Side-chain recognition between a minibinder and a KilA-N domain protein

The target, a KilA-N domain-containing protein from Pasteurellaceae, possibly one domain of a longer chain: MSKLLVIENTKIKQDSQGRYCLNDLHRASGGNPTQAPAQFFRNKSVNDFVQTLTDMQICTSPVNTIRGGIDQGTYVCRELVFKYAAWINPEFEVKVYQVFNAYTQGEIQAVNKIPKSFSEALL

The starting binder, 64 residues long: MKKNKKKYKLTFFDYEVIKAYVELHKEDPEKYSIEGVREILREDWFYTEEEIEVLLEELKKLLQ

Modelled complex:
């Protein structure tokens, strides 16, 4: 069972590396066809940003397209989630930031509960 | 000065999408037929008809 992240009543799927389904985020934003993932990645500034994330080794694979099944979609790292949200409009951007901030705080609290060697042994 | 729009130029994102459906077609050519992928590109990925033509041309080349 994956962690549940919801934005505007839309569940945002994550892949095995914790990247977020941009197709779900597009749906959460209102599903405007001119704001679909393909249009987002047409912007030079977005492509430069992806390259920067890769070059700085902030994200090993900032964009991952999962084929087939119910989880099909393009999954992006957190930085690209924020880049996408900013591209949509300021209100959506703020909403996404607030949801992710709350979501991350929950993760931080759970980690602080665990000095568990089993978790680290999964390396 | 205006020139007729030639062909849409594929982005790296488009290539990632194309590669995914090339693999799906190879695994299940009935479910992911060329026309099936056309509908998916239109309905699930929101590509325009002009863009779909270019994506499918590349997909067919990669299947050769």
């Amino acid at each position: 069972m994956s962690k549940l992240l919801v934005i505007e009543n839309t569940k945002i799927k994550q892949d095995s590396q914790g990247r977020y389904c941009l197709n779900d985020l597009h749906r959460a934003s209102g599903g405007n066809p001119t704001q679909a993932p393909a249009q987002f990645f047409r912007n030079k500034s977005v492509n430069d940003f992806v390259q920067t994330l890769t070059d700085m080794q902030i994200c090993t694979s900032p964009v991952n397209t999962i084929r087939g099944g119910i989880d099909q979609g393009t999954y992006v790292c957190r930085e690209l989630v924020f880049k996408y949200a900013a591209w949509i409009n300021p209100e959506f951007e703020v909403k996404v930031y607030q949801v992710f901030n709350a979501y991350t705080q929950g993760e931080i609290q759970a980690v602080n509960k665990i000095p568990k060697s089993f978790s680290e042994a999964l390396l | 000065m205006k020139k007729n729009k030639k062909k849409y130029k594929l982005t790296f994102f488009d290539y990632e999408v194309i590669k995914a459906y090339v693999e799906l077609h190879k695994e299940d050519p009935e479910k992911y037929s060329i026309e099936g992928v056309r509908e998916i590109l239109r309905e699930d990925w929101f590509y325009t008809e002009e863009e779909i033509e270019v994506l499918l041309e590349e997909l067919k080349k990669l299947l050769q």

The site combines a helical region of the target, including Pro37, Ala38, Phe41 and Arg42, with neighbouring strands and a loop running through Arg67 and Gln72. The binder's first helix spans it, setting Phe12 and Phe13 against target Phe41, and Ala20, Glu23, Leu24 and Glu27 beside target Arg67. Binder Trp45, Phe46 and Tyr47 make further contacts, while Tyr8 and Glu51 engage target Arg42.

Every structure and binding outcome here is computed rather than measured. Each variant carries substitutions in the binder and is compared with the current lead, initially the starting design.

The prediction for p.Thr11Asn is probably no real difference in affinity. Thr11, in the loop before the first helix, rests on target Arg42, whereas asparagine only grazes Phe41 and Arg42. Binder Glu51 gains packing against Arg42, which may offset the loss. The starting design remains the current lead.

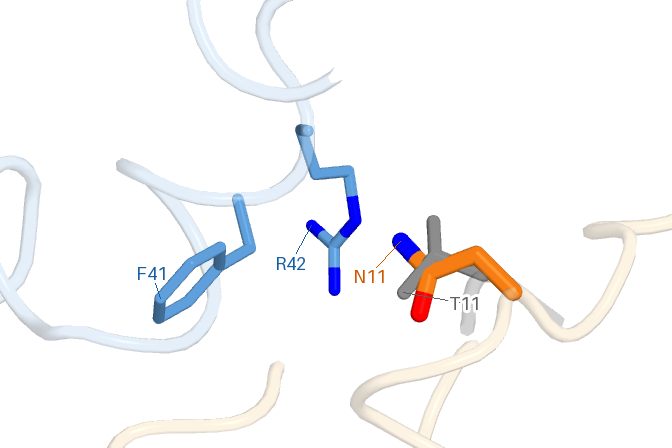
The p.Thr11Asn substitution beside target Phe41 and Arg42, with the old side chain gray, the new one orange and target residues blue. These views use one predicted model apiece and draw its polar contacts as dashes; only those that persist from model to model count as bonds in the text.

With p.Phe12Met + p.Leu24Tyr in place, predicted binding falls. In the current lead, Phe12 lies against target Phe41 and Asn47, and Leu24 against Arg67 and Gly68. The variant has no reliable modelled arrangement, so its contacts are unknown. Losing a flat ring at one position or adding bulk at the other could be responsible, and neither substitution is kept.

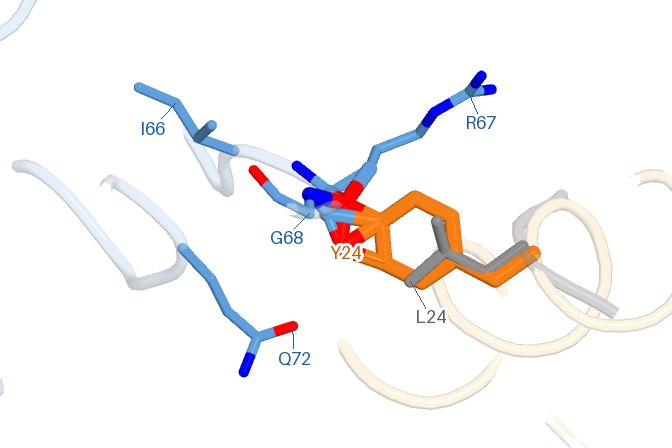
The p.Leu24Tyr substitution with target Ile66, Arg67, Gly68 and Gln72.

Modelled binding after p.Ala20Arg + p.Ile40Ser is reduced, tentatively. Ala20 sits against target Arg67, while Ile40, in the second helix, only brushes Gln72. The variant cannot be placed confidently on the target, leaving the cause unresolved. The pair is set aside.

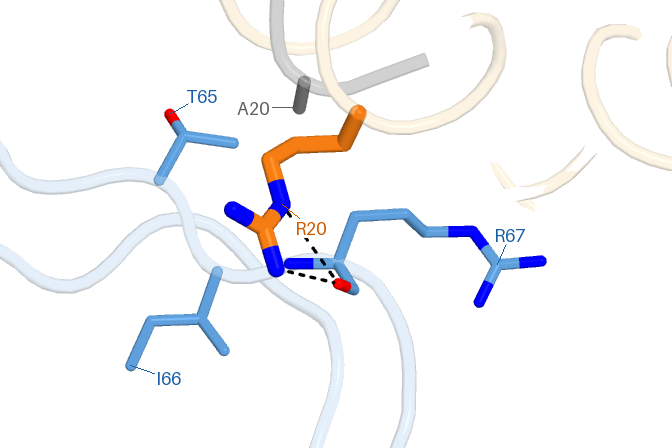
The p.Ala20Arg substitution with target Thr65, Ile66 and Arg67.

Adding p.Phe12Trp + p.Leu24Asn is expected to make binding tighter. Trp12 retains the contact with target Phe41, reaches Val63 and forms a hydrogen bond with Asn47. An indole suits such a mixed surface, offering both a broad nonpolar face and an NH donor. Asn24 makes less contact with target Arg67 and Gly68 than leucine does. The credit cannot be divided, and both substitutions enter the current lead.

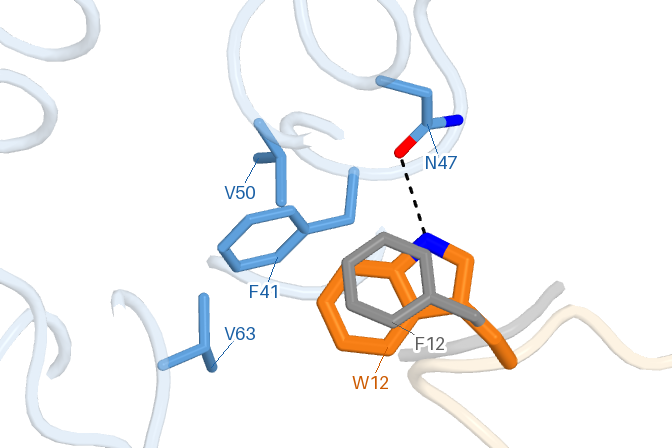
The p.Phe12Trp substitution with target Phe41, Asn47, Val50 and Val63.

For p.Phe13Tyr + p.Asn24Leu + p.Phe46Tyr, the prediction is probably a large loss in affinity. Phe13 nestles among target Pro37, Ala38, Phe41 and Thr74, Asn24 skims the Arg67 loop, and Phe46 covers His26, Pro33 and Ala36. The variant adds hydroxyls to both rings and restores the leucine, but yields no dependable complex from which to assign blame. The current lead stands.

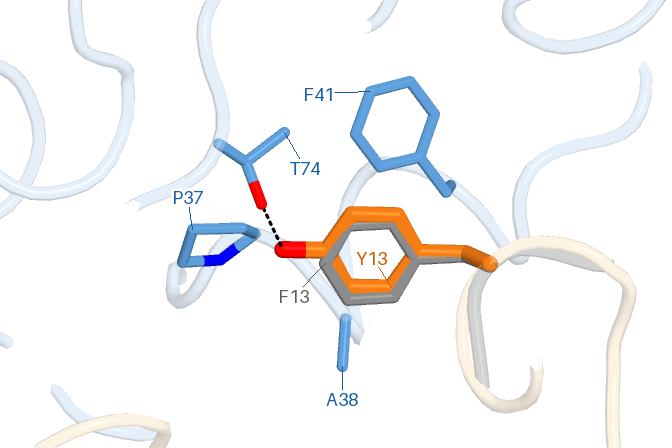
The p.Phe13Tyr substitution with target Pro37, Ala38, Phe41 and Thr74.

With p.Thr11Asn + p.Ile40Ser in place, computed binding falls. Asn11 remains at the fringe of target Phe41 and Arg42, while Ser40 replaces a glancing contact with a hydrogen bond to Gln72. Binder Tyr32 also meets target Gly68, and binder Asp44 makes a backbone hydrogen bond with target Asn23. These added contacts do not explain the decline, and the pair is not adopted.

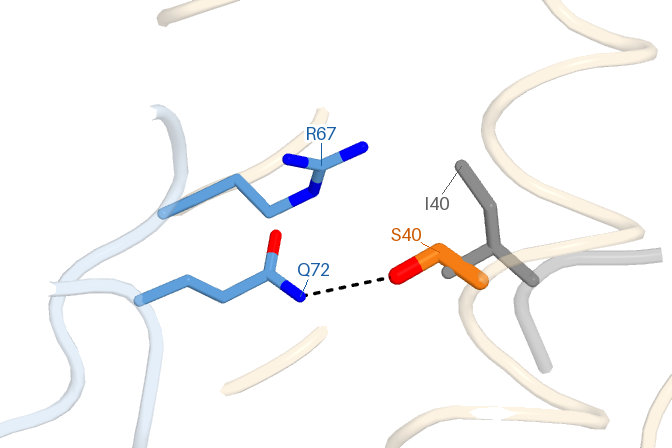
The p.Ile40Ser substitution with target Arg67 and Gln72.

Predicted binding after p.Phe13Tyr + p.Val17Ile is improved, tentatively. Tyr13 preserves the ring's packing and adds a hydrogen bond to target Thr74, a natural partner for its hydroxyl. Ile17 just reaches target Thr65 and Thr74, where valine has no lasting contact. Binder Asn24 now hydrogen-bonds to the backbone and side chain of Arg67, and Trp45 leans on target Gln72. Both substitutions join the current lead, showing that Tyr13 can be accommodated despite the earlier triple variant.

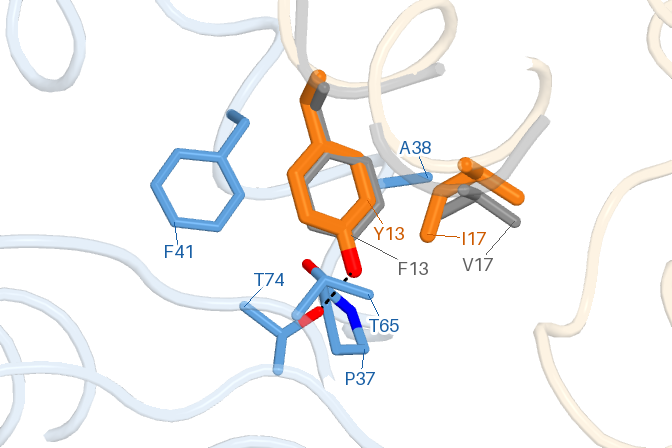
The p.Phe13Tyr + p.Val17Ile substitutions with target Pro37, Ala38, Phe41, Thr65 and Thr74.

Adding p.Asn24Lys + p.Glu27Lys is expected to make binding much weaker. Asn24 hydrogen-bonds to target Arg67, and Glu27 forms a salt bridge with it. The variant has no credible docked structure, but replacing these partners with positive charges plausibly turns attraction into repulsion. Neither lysine is retained.

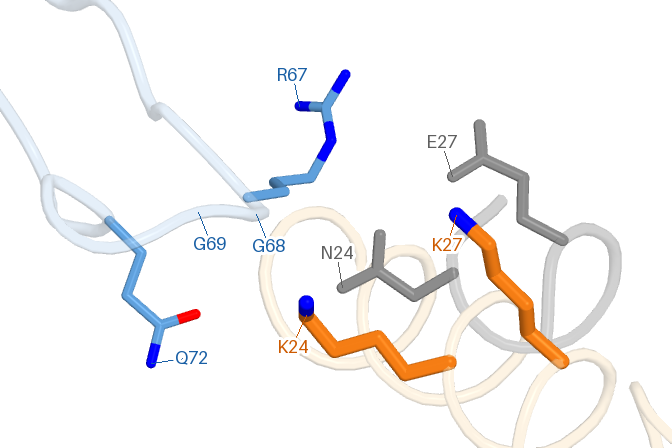
The p.Asn24Lys + p.Glu27Lys substitutions with target Arg67, Gly68, Gly69 and Gln72.

The computed verdict on p.Asp14Leu is probably a large loss in affinity. Asp14 hardly meets target Ala38, yet the leucine variant cannot be positioned reliably. Target contacts do not account for this. An aspartate near the start of a helix may help stabilize the binder itself, and it stays.

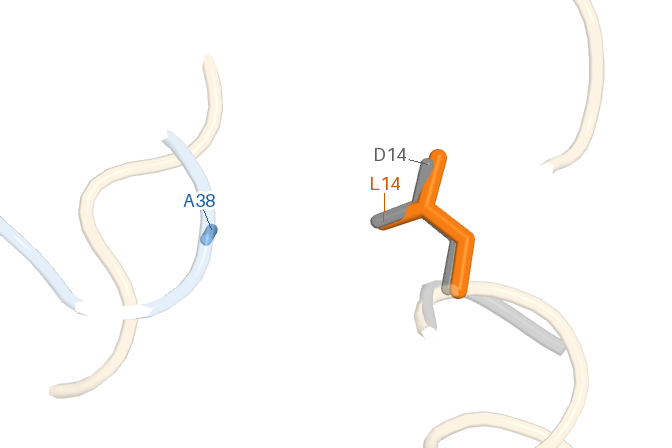
The p.Asp14Leu substitution beside target Ala38.

With p.Ala20Gln + p.Glu23Trp in place, modelled binding falls sharply. Both original residues rest on target Arg67. Gln20 merely skims Thr65, Ile66 and Arg67, Trp23 finds no stable partner, and binder Asn24 loses its hydrogen bonds to Arg67. The larger side chains seem to loosen this end of the helix from the target loop, and both are discarded.

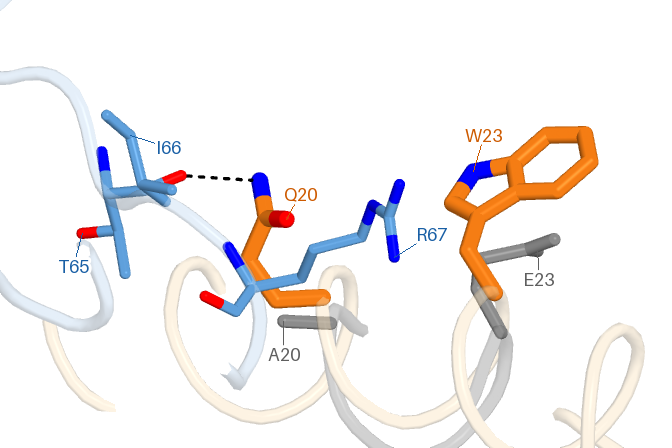
The p.Ala20Gln + p.Glu23Trp substitutions with target Thr65, Ile66 and Arg67.

Computed binding after p.Asn24Leu is greatly reduced, tentatively. Leucine cannot reproduce the amide's hydrogen bonds to target Arg67 and only brushes Gly68. Binder Glu23 loses its packing on Arg67, and Phe46 comes away from target Pro33 and Ala36, although Glu51 gains a hydrogen bond to Gln39. This isolated reversal suggests that the polar attachment helps seat the wider interface. Asn24 stays.

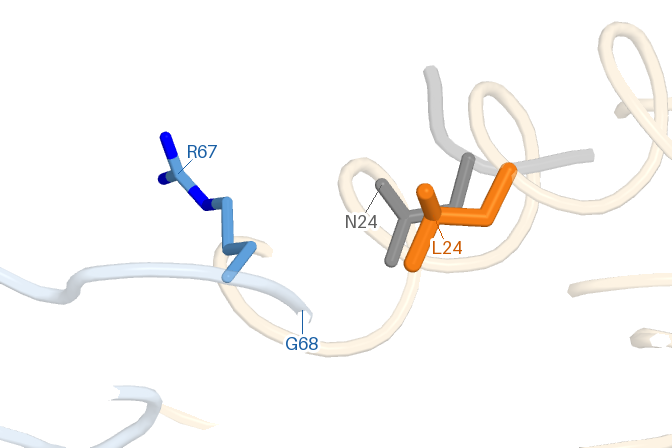
The p.Asn24Leu substitution with target Arg67 and Gly68.

Adding p.Tyr13Asn + p.Asn24Tyr is predicted to make binding much weaker. The exchange removes the ring lodged against target Pro37, Ala38, Phe41 and Thr74, along with the small amide that holds Arg67. No trustworthy complex emerges, and either loss could be responsible. The current lead is unchanged.

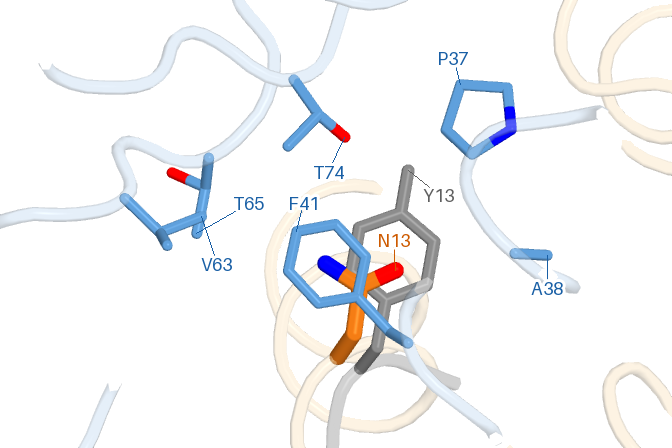
The p.Tyr13Asn substitution with target Pro37, Ala38, Phe41, Val63, Thr65 and Thr74.

The prediction for p.Trp45Asp is probably a gain in affinity. Trp45, in the second helix, lies on target Gln72 and Gly73, whereas aspartate forms a salt bridge with Arg67. The surrounding contacts reorganize: binder Tyr13 hydrogen-bonds to Arg67, Tyr21 packs against it, and Ile17 settles on target Thr65. In exchange, Tyr21 loses its bond to Gln72, Glu23 its packing on Arg67, and Asn24 its bond to that arginine's side chain. Charge complementarity appears more valuable here than aromatic bulk, and Asp45 enters the current lead.

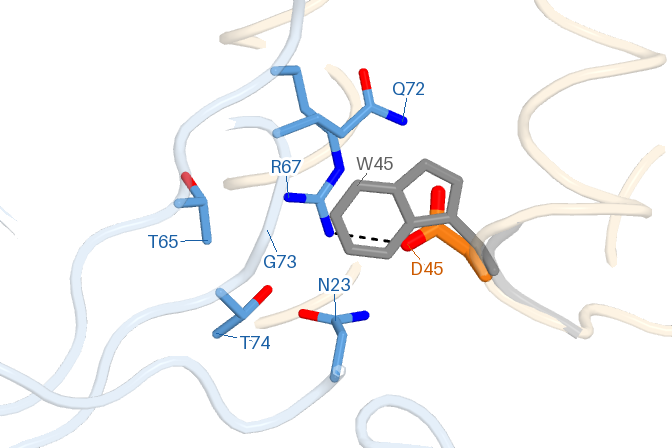
The p.Trp45Asp substitution with target Asn23, Thr65, Arg67, Gln72, Gly73 and Thr74.

With p.Ala20Arg in place, predicted binding falls steeply. Alanine fits against target Arg67, while the arginine variant has no well-defined position on the target. A long, positive side chain may be difficult to accommodate there in this sequence context. The current lead keeps its alanine.

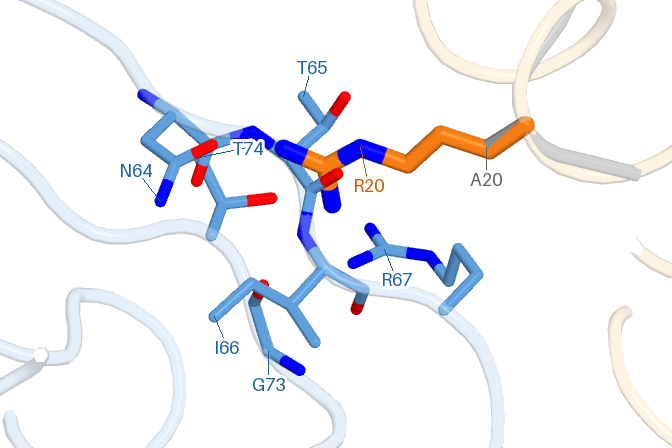
The p.Ala20Arg variant laid onto the earlier design's pose, with target Asn64, Thr65, Ile66, Arg67, Gly73 and Thr74.

Modelled binding after p.Thr11Asn + p.Ala20Arg + p.Ile40Ser is improved, tentatively. Asn11 replaces a marginal contact at target Arg42 with a hydrogen bond to the backbone of Phe41. Arg20 hydrogen-bonds to Thr65 and lies along Thr65 and Arg67, so like charges need not prevent close packing. Ser40 has no persistent target contact, but binder Tyr32 gains one with Gly68. Since Arg20 alone fares poorly, its fit appears to depend on one or both companions, although the contacts do not show how. All three are carried forward.

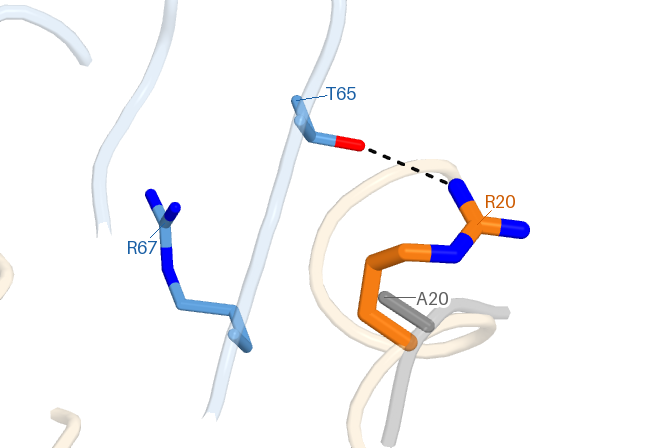
The p.Ala20Arg substitution with target Thr65 and Arg67.

Adding p.Tyr8Glu + p.Asp44Arg + p.Asp45Val is expected to make binding much weaker. Tyr8 packs against and hydrogen-bonds to target Arg42, Asp44 hydrogen-bonds to Gln72, and Asp45 pairs with Arg67. The variant gives no reliable complex. Stripping negative charge from the vicinity of Arg67 is a plausible cause, as is losing the tyrosine ring. None of the substitutions is kept.

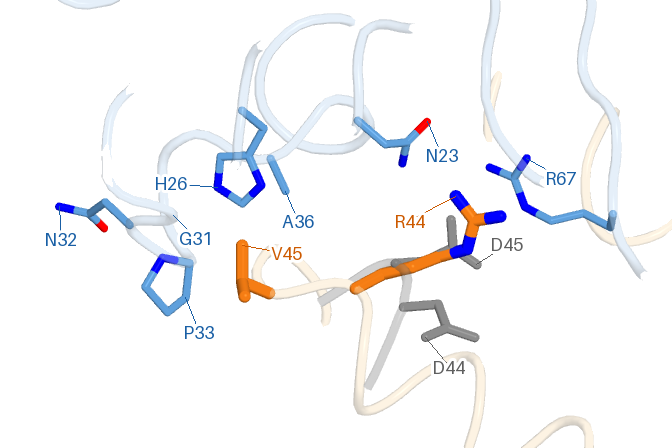
The p.Asp44Arg + p.Asp45Val substitutions in the variant laid onto the earlier design's pose, with target Asn23, His26, Gly31, Asn32, Pro33, Ala36 and Arg67.

For p.Trp12His + p.Phe46Trp + p.Tyr47Val, the prediction is probably a large loss in affinity. Trp12 spans target Phe41, Asn47 and Val63, Phe46 covers His26, Pro33 and Ala36, and Tyr47 rests on Ala38. Shrinking two of these side chains and enlarging the other may spoil the fit, but the variant's placement is too uncertain to tell. The current lead is retained.

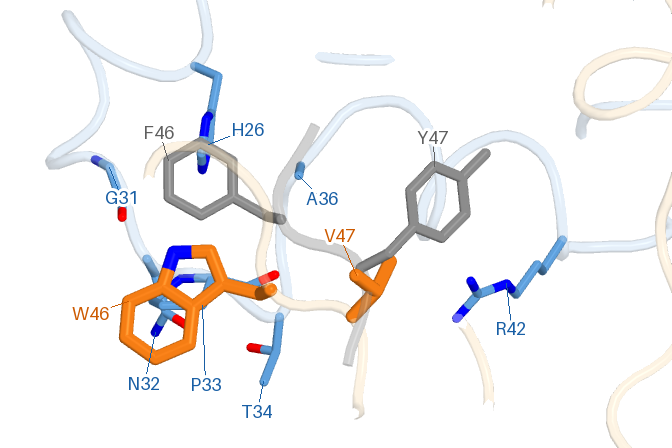
The p.Phe46Trp + p.Tyr47Val substitutions in the variant laid onto the earlier design's pose, with target His26, Gly31, Asn32, Pro33, Thr34, Ala36 and Arg42.

The best design overall carries p.Thr11Asn + p.Phe12Trp + p.Phe13Tyr + p.Val17Ile + p.Ala20Arg + p.Leu24Asn + p.Ile40Ser + p.Trp45Asp. It has a confidently modelled interface and is predicted to bind far better than the starting design.

Its sequence: MKKNKKKYKLNWYDYEIIKRYVENHKEDPEKYSIEGVRESLREDDFYTEEEIEVLLEELKKLLQ

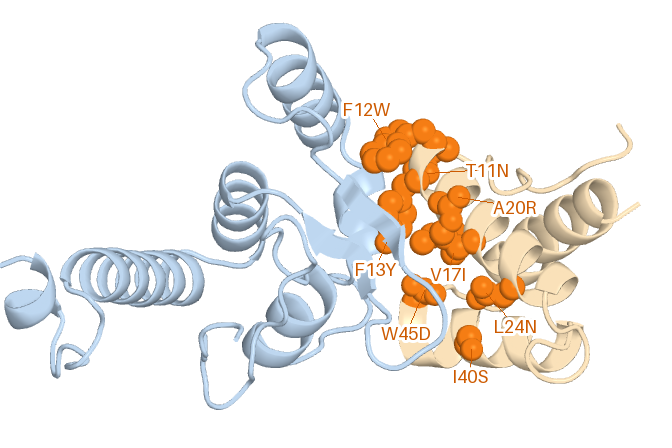
The whole final complex, with the target pale blue, the binder pale orange and side chains that differ from the start shown as orange spheres.

The predictions favor aromatic side chains with hydrogen-bonding groups around target Phe41: binder Trp12 reaching Asn47 and Val63, and Tyr13 reaching Thr74 and Arg67, with Ile17 alongside on Thr65. They also favor keeping binder Phe46 over target His26, Pro33 and Ala36, Tyr47 on Ala38, and Tyr8 and Glu51 at Arg42, although these positions are not tested individually.

Around target Arg67, the predictions favor polar and acidic partners. The clearest evidence supports a small amide at binder position 24, bonded to the arginine's backbone, and a carboxylate at position 45, paired with its charge. Binder Tyr21 packs against the arginine, and Asp44 holds nearby Gln72. Arg20 is favored only in the company of Asn11 and Ser40, with Asp45 already present.

The substitutions to avoid, on these predictions, are leucine at position 14 or in place of Asn24, and arginine at position 20 by itself. Combinations that shrink the rings at 12 or 13, put tyrosine at 24, pair Gln20 with Trp23, place lysines at 24 and 27, or remove the acids at 44 and 45 are also disfavored, though the share of each substitution remains uncertain.